Client: Which surface does this antibody Fv cover on the mannose-specific PTS system IIAB component of Ligilactobacillus salivarius?

The target sequence is: MFGILVATHGNFAEGIKDSVDMILGEQSQFETMGLKRGQLAEDFGNVIHEKAEELLDKSENKELFILTDLFSATPYNQSVLVAHKLLENKEAKSIKIVTGVNLPLLIEVINGRMLGKDFEDIKNDTISAGENGIIEFFDMLKSKGINR

The starting design is: VH: DVQLQESGPSLVKPSQTLSLTCSVTGDSVNNGMSSWIRKFPGNRLEYMGYVTVLGKTSYNPSLKSRISITRDTSKNQYYLDLNSVTTEDTATYYCANRGFKYWGQGTLVTVSA VL: DIVLTQSPATLSVTPGNSVSLSCRASQSVEVFLHWYQQKSHESPRLLIKYASELESGIPSRFRGRGRGTRFRLSINSVETEDFGMYFCQQVYKGRITFGGGTKLEIK

Predicted complex (target, then binder):
């Protein structure tokens, strides 16, 4: 079973985990971390590395799914650096890194894991779920042929 | 306190469509994966299909041409349609939510001429 | 499809004794194997998820173990409320199947 790591600015990762617990119940092999105000990027990267190793130790296939908030920001950049190290050292066989985490995206990752879906196939389904889970109400009405 | 309740006909004639409703209380149908399972005489369980929180469906390949699972989040319900039934579709039908965590009590459907 | 074979089909036990139920998969399902209890005239109840994780609210006398193709559900000191049917379920790679069940009955 692959591990799930959510790395974001501030308390966002903890908050989205709280929402997951409410909707799907408590999840094993699921870790969160938030970049604190004033924390050095490298120190945050060391925490990512530590939690990633803990998750990989529990993952028989050495698979890790990392979700971050802003593309090209510290949580993403440090996750990429950690992933490169873990793959090069062969501590991980496969790592996915997806940015812009939202609740529909994260739910699809967890559901895919629960259903034992192939780890390599999950990425596209989760990105699609995250995008399709964002709806503007009146655009939705137009797409259903409802003129309001 | 999550509760699921199956409802629909207890008797269906061969070649007709079996239509069942799952009503959910104490939770939302979009708070988890919503599925249908049936138990044949002799206690064999068969997964039928599911609809995800995001509306994506997946069906057991053995039923794929005959099955449809839909939901109505405003009514907090989801539905099973099974087309072209035969006597071999006689079973107790269960709905389940949150990835098979919560199950309804089941409803017996008999397919008979 | 992945076939799950449960054994024995029926297990008679005196309350207070311990039992172990077997589920064998026709191919590896890793840890994607879950256990359910169904008492007469009741809905199925999830006991164990991912082979060994006890579901919230389930008594600690229930324990799951195994991975790959061989799984066991143990009940330490069986209580009268434990009698009924037990099913294993696999969800590996999006294919969902159930075992044939084990009936736990009073000796």
């Amino acid at each position: 079973m692959f591990g799930i790591l959510v790395a974001t600015h501030g308390n966002f990762a903890e908050g989205i985990k709280d929402s997951v617990d409410m909707i799907l119940g408590e999840q094993s092999q699921f870790e969160t971390m938030g970049l604190k105000r004033g924390q050095l990027a490298e120190d945050f990267g060391n925490v990512i590395h530590e939690k990633a190793e803990e998750l990989l130790d529990k993952s028989e296939n050495k698979e890790l799914f990392i979700l971050t908030d802003l593309f090209s920001a510290t949580p993403y950049n440090q996750s990429v650096l950690v992933a490169h190290k873990l793959l090069e050292n062969k501590e991980a066989k496969s790592i996915k890194i997806v940015t812009g985490v939202n609740l529909p995206l994260l739910i699809e990752v967890i559901n895919g894991r629960m259903l034992g879906k192939d780890f390599e196939d999950i990425k596209n389904d989760t990105i699609s779920a995250g995008e399709n889970g964002i709806i503007e109400f009146f655009d939705m009405l137009k797409s259903k042929g409802i003129n309001r | 306190d999550v509760q699921l309740q199956e409802s629909g006909p207890s008797l269906v004639k061969p070649s007709q469509t079996l239509s069942l409703t799952c009503s959910v209380t104490g939770d939302s149908v979009n708070n988890g994966m919503s599925s249908w399972i049936r138990k044949f005489p002799g206690n064999r369980l068969e997964y039928m299909g599911y609809v995800t929180v995001l509306g994506k469906t997946s069906y057991n390949p053995s039923l794929k041409s005959r099955i449809s699972i839909t939901r109505d989040t405003s009514k907090n319900q989801y539905y099973l349609d099974l087309n072209s039934v035969t006597t071999e579709d006689t079973a107790t039908y269960y709905c389940a939510n949150r990835g098979f965590k919560y199950w309804g009590q089941g409803t017996l459907v008999t397919v008979s001429a | 499809d992945i076939v799950l074979t449960q054994s024995p089909a029926t297990l008679s036990v005196t309350p207070g004794n311990s039992v172990s139920l077997s589920c064998r998969a026709s191919q590896s399902v890793e840890v994607f194997l879950h256990w359910y209890q169904q008492k007469s005239h009741e809905s199925p109840r999830l006991l164990i998820k991912y082979a060994s994780e006890l579901e919230s609210g389930i008594p600690s006398r229930f324990r799951g173990r195994g991975r790959g193709t061989r799984f066991r559900l143990s009940i330490n000191s069986v209580e009268t409320e434990d009698f009924g049917m037990y099913f294993c379920q696999q969800v590996y790679k999006g294919r969902i199947t159930f075992g044939g069940g084990t009936k736990l009955e009073i000796k």

Consultant: It covers a largely hydrophobic helical patch around target Ile23, Met114 and Leu115, plus neighbouring loops carrying Glu60, Gly116 and Asp118. Numbering is sequential along each chain, not by an antibody scheme. All structures and binding effects here are computed, not measured.

Client: What does heavy-chain Leu54Gly + light-chain Gly94Asn do? The leucine rests on target Pro104 and Ala129, and the glycine shares a backbone hydrogen bond with target Leu115.

Consultant: Predicted binding is essentially unchanged, so the starting design remains the incumbent, the best so far. Gly54 hydrogen-bonds through its backbone to target Asn132, while Asn94 bonds backbone to backbone with target Gly116 and touches Lys117. Gains and losses may cancel.

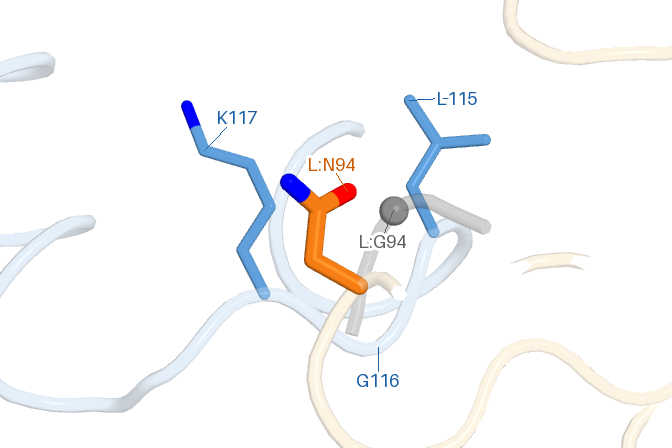
Light-chain Gly94Asn is shown by target Leu115, Gly116 and Lys117, with the old residue gray, the new orange and the target blue. Dashes in these pictures mark polar contacts in a single prediction; the description keeps to bonds found in a majority of the models.

Client: And heavy-chain Asn31Asp + light-chain Lys93Ala? Asn31 lies against target Ile23, while Lys93 has a backbone bond to target Gly116 and a salt bridge to Asp118.

Consultant: Predicted affinity decreases sharply, and no reliable binding arrangement emerges. Losing the salt bridge could be responsible, as could placing a charge beside a hydrophobic residue.

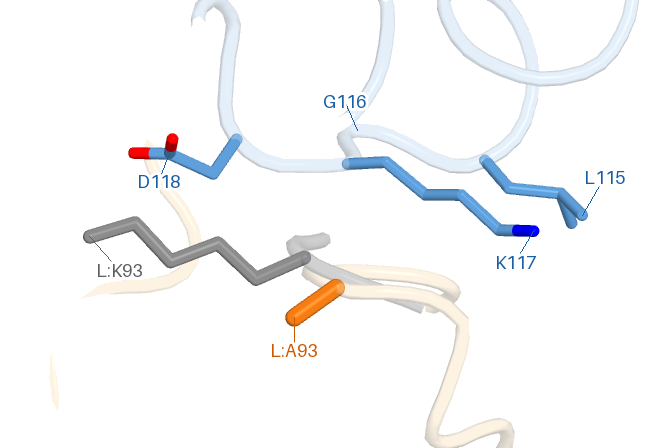
Light-chain Lys93Ala appears beside target Leu115 through Asp118.

Client: How about heavy-chain Lys56Leu + light-chain Tyr92Ala? Lys56 only grazes target Glu108 and Asp125, and Tyr92 brushes target Leu115 and Gly116.

Consultant: Predicted binding is greatly reduced, with no dependable pose. Such light contacts explain little, though the lysine's charge may complement its acidic neighbours.

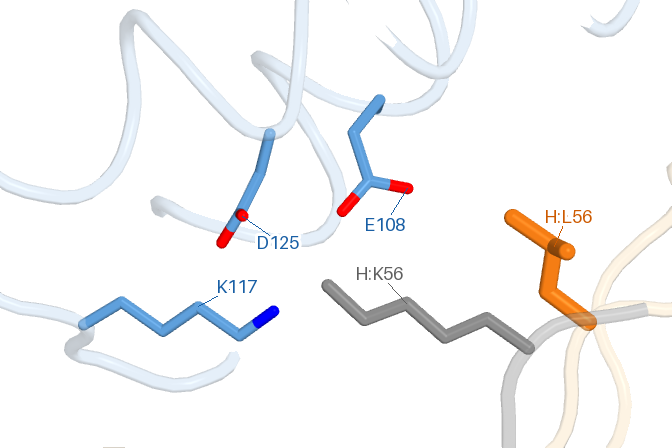
Heavy-chain Lys56Leu is drawn with target Glu108, Lys117 and Asp125.

Client: Take light-chain Phe32Leu + Tyr92Leu. Phe32 sits against target Met1 and Gly116, and Tyr92 skims the target nearby.

Consultant: This candidate shows a large decrease in predicted affinity and cannot be placed reliably. Leucine may be a poor substitute for a broad ring at either position.

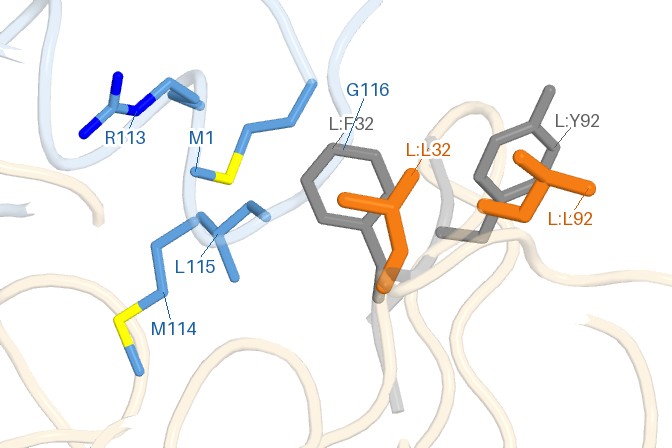
Light-chain Phe32Leu + Tyr92Leu is shown with target Met1 and Arg113 through Gly116.

Client: What of light-chain Glu30Tyr + Lys93Trp? Glu30 hydrogen-bonds to target Asn61, and Lys93 pairs with target Asp118.

Consultant: Predicted binding is strongly reduced, and the pose is uncertain. Both candidates lacking Lys93 fare badly, suggesting its charge matters, though neither isolates it.

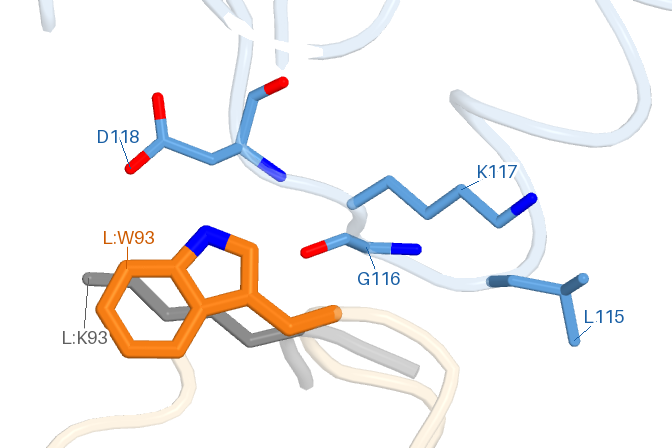
Light-chain Lys93Trp is overlaid on the incumbent's pose near target Gly116 and Asp118.

Client: And heavy-chain Tyr50Phe + light-chain Tyr92Asn? Tyr50 presses on target Leu115, while Tyr92 hardly reaches that residue and Gly116.

Consultant: Predicted affinity increases, and this becomes the incumbent. Both new residues keep the old contacts, so those don't explain the gain. Perhaps a ring without a hydroxyl suits the nonpolar target Leu115 better.

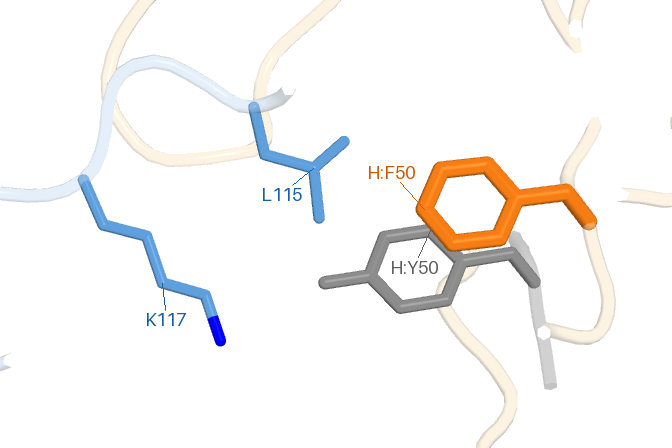
Heavy-chain Tyr50Phe appears with target Leu115 and Lys117.

Client: What about heavy-chain Gly99Ala, in CDR-H3? The glycine makes no consistent target contact.

Consultant: Predicted binding is about unchanged, so the swap is not kept. The added methyl reaches target Met114, apparently to little benefit.

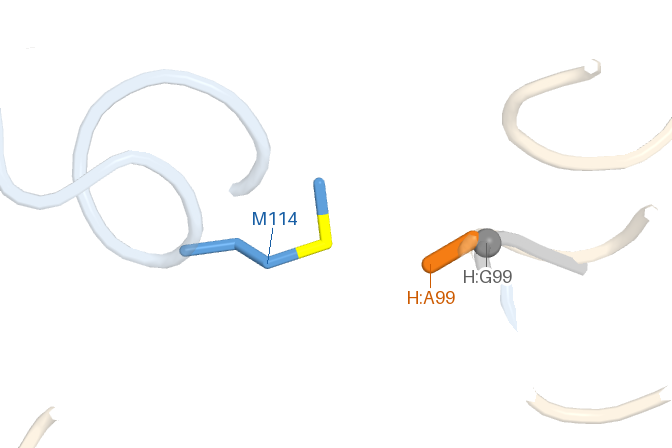
Heavy-chain Gly99Ala is drawn beside target Met114.

Client: Consider heavy-chain Lys56Leu + light-chain Val91Phe. In the incumbent, Lys56 forms a salt bridge with target Glu108, and Val91 nestles against target Leu115.

Consultant: Predicted affinity decreases steeply, leaving no trustworthy pose. Leucine cannot make the salt bridge, and phenylalanine may crowd the valine's site.

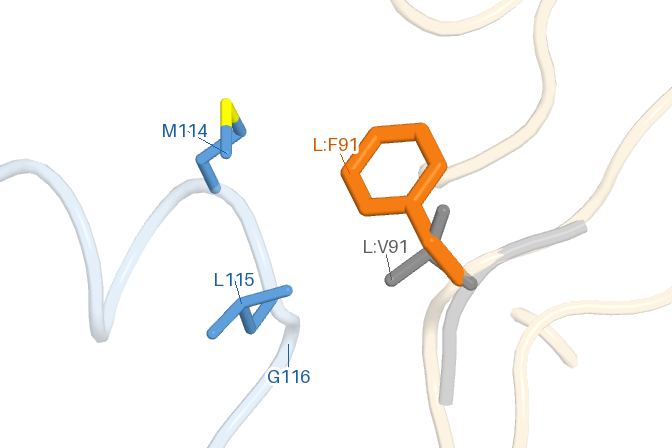
Light-chain Val91Phe is superimposed on the incumbent's pose by target Met114, Leu115 and Gly116.

Client: How does heavy-chain Asn30Ser + Leu54Arg fare? Asn30 grazes target Ile23, and Leu54 now lies on target Pro104 and Ile107.

Consultant: Predicted binding is much reduced, without a settled pose. Arginine plausibly pays a price for bringing charge onto a nonpolar patch, though the serine could contribute.

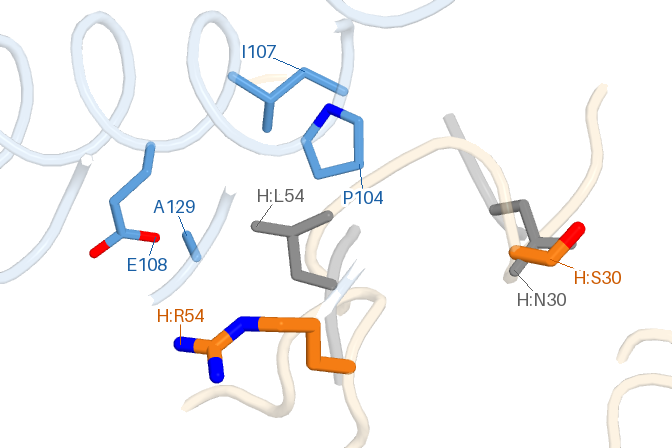
Heavy-chain Asn30Ser + Leu54Arg is laid onto the incumbent's pose near target Pro104, Ile107 and Glu108.

Client: And heavy-chain Asn30Asp + Leu54Phe, starting from those same contacts?

Consultant: Predicted affinity decreases. The new residues keep those contacts, but heavy-chain Gly32 loses its backbone bond to target Ile23, and heavy-chain Val53 leaves target Ile107. The larger ring or the new charge may shift these loops.

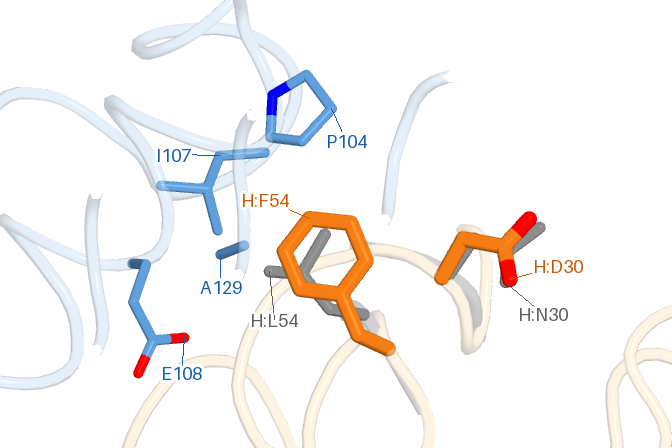
Heavy-chain Asn30Asp + Leu54Phe is shown with target Pro104, Ile107, Glu108 and Ala129.

Client: What happens with light-chain Val31Phe? This CDR-L1 valine just brushes target Met1 and Glu60.

Consultant: That swap alone greatly reduces predicted binding, and no reliable pose remains. The position probably lacks room for a ring, despite its slight contact.

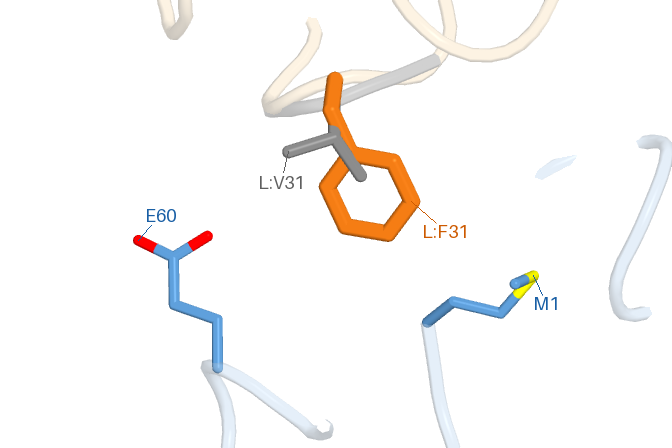
Light-chain Val31Phe appears with target Met1 and Glu60.

Client: How about heavy-chain Asn30Thr + light-chain Glu30Arg? The asparagine skims target Ile23, and the glutamate now only grazes target Asn61.

Consultant: Predicted binding is improved, and both swaps join the incumbent. Thr30 still only skims Ile23, while Arg30 hydrogen-bonds to the backbone of target Gly116. A positive charge may suit the acidic loops nearby, but neither swap is isolated.

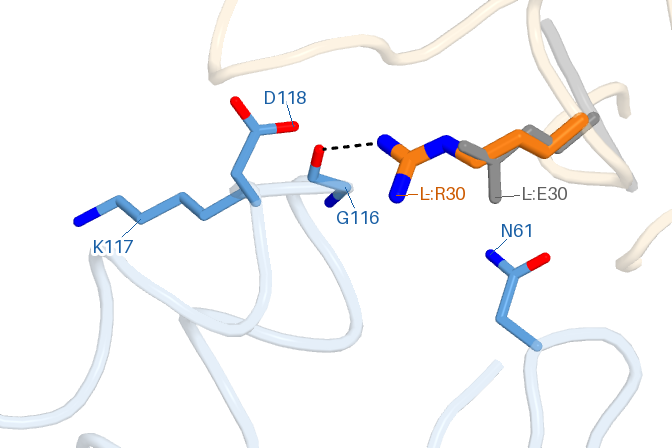
Light-chain Glu30Arg is drawn with target Asn61 and Gly116 through Asp118.

Client: And light-chain Asn92Tyr, restoring the starting residue? Asn92 has only marginal contact with target Leu115 and Gly116.

Consultant: Predicted affinity increases, giving a new incumbent. The ring settles on target Gly116, and light-chain Arg30 trades its bond there for salt bridges with target Glu60 and Glu63. Tyrosine may both cover the exposed glycine and steer the arginine toward the acids. This hints that heavy-chain Tyr50Phe drives the earlier gain, although the background differs.

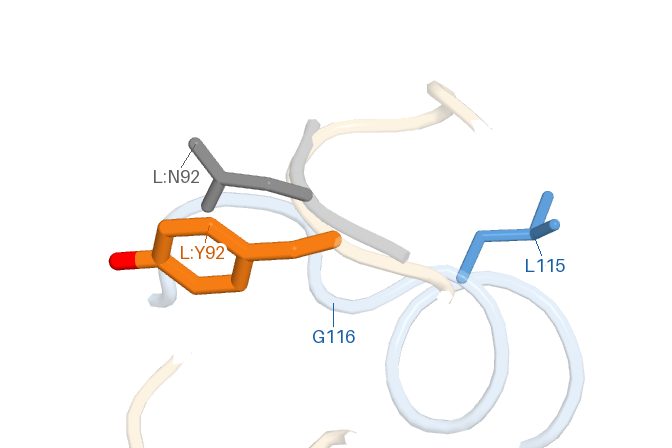
Light-chain Asn92Tyr is shown beside target Leu115 and Gly116.

Client: What about light-chain Val31Asn + Tyr50Leu? Val31 now leans on target Glu60, and Tyr50 on target Met1.

Consultant: There is a large decrease in predicted affinity. Leu50 still contacts Met1, but Asn31 leaves Glu60 and merely grazes Met1. Light-chain Arg30 loses its bridge to target Glu63, and a new one from light-chain Arg67 to target Glu60 apparently cannot compensate.

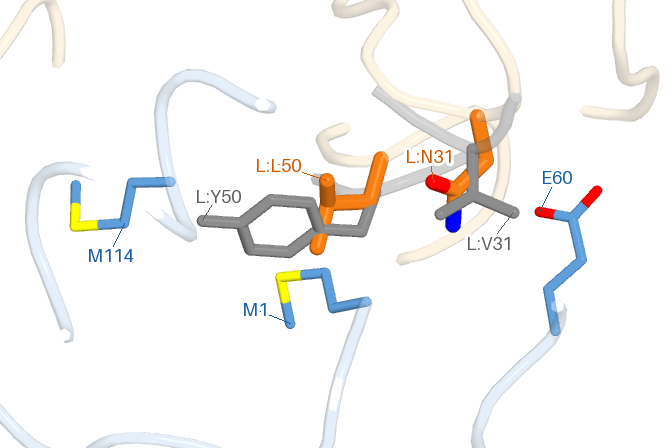
Light-chain Val31Asn + Tyr50Leu appears with target Met1, Glu60 and Met114.

Client: Take heavy-chain Gly32Ile + light-chain Gly94Asp. These glycines bond backbone to backbone with target Ile23 and Leu115, respectively.

Consultant: Predicted binding is sharply reduced. Asp94 keeps its bond and touches target Lys117. Ile32 meets target Leu24 and Met114 but loses its bond, and heavy-chain Asn31 and Val53 also let go of target Ile23. The added bulk may pry those loops away.

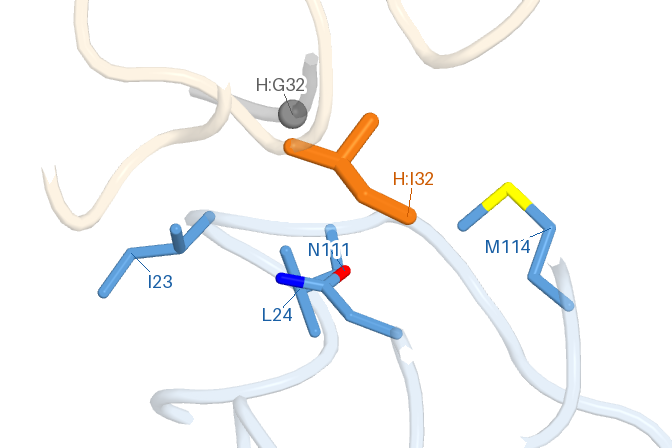
Heavy-chain Gly32Ile is drawn among target Ile23, Leu24, Asn111 and Met114.

Client: And light-chain Val91Trp? This CDR-L3 valine sits against target Leu115.

Consultant: Predicted affinity decreases greatly, even though tryptophan touches both target Met114 and Leu115. Together with the phenylalanine candidate, this suggests a site sized for a small side chain.

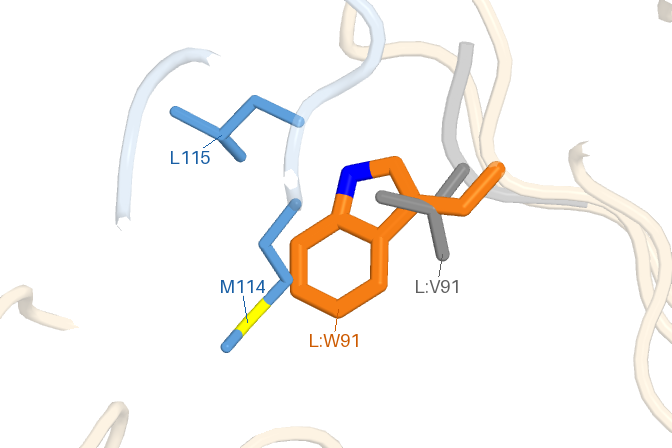
Light-chain Val91Trp is shown with target Met114 and Leu115.

Client: Which design comes out best overall?

Consultant: The incumbent, carrying heavy-chain Asn30Thr + Tyr50Phe and light-chain Glu30Arg. Its predicted binding is greatly improved over the start, and its modelled interface is confident.

Its sequence is: VH: DVQLQESGPSLVKPSQTLSLTCSVTGDSVTNGMSSWIRKFPGNRLEYMGFVTVLGKTSYNPSLKSRISITRDTSKNQYYLDLNSVTTEDTATYYCANRGFKYWGQGTLVTVSA VL: DIVLTQSPATLSVTPGNSVSLSCRASQSVRVFLHWYQQKSHESPRLLIKYASELESGIPSRFRGRGRGTRFRLSINSVETEDFGMYFCQQVYKGRITFGGGTKLEIK

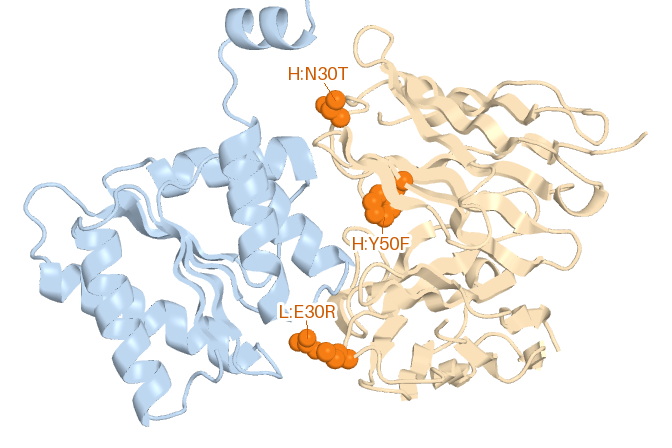
The whole final complex shows the target in pale blue and the binder in pale orange, with side chains that differ from the start as orange spheres.

Client: So what does this target want from a binder?

Consultant: The predictions favor a snug nonpolar surround for target Leu115, built from heavy-chain Met33 and Phe50 and a small light-chain Val91. Light-chain rings at 32, 50 and 92 cover target Met1 and Gly116, while aliphatic heavy-chain Val53 and Leu54 meet target Ile23, Ile107 and Pro104.

They also favor positive charges facing the acidic rim: light-chain Arg30 for target Glu60 and Glu63, and light-chain Lys93 for target Asp118. Hydrogen bonds to the target's backbone, from heavy-chain Gly32 and Arg98 and light-chain Lys93 and Gly94, appear to hold the loops in place.

The clearest thing to avoid is a bulky ring at light-chain 31 or 91. Paired swaps warn, less certainly, against enlarging heavy-chain Gly32, putting arginine or phenylalanine at heavy-chain 54, and removing heavy-chain Lys56 or light-chain Lys93.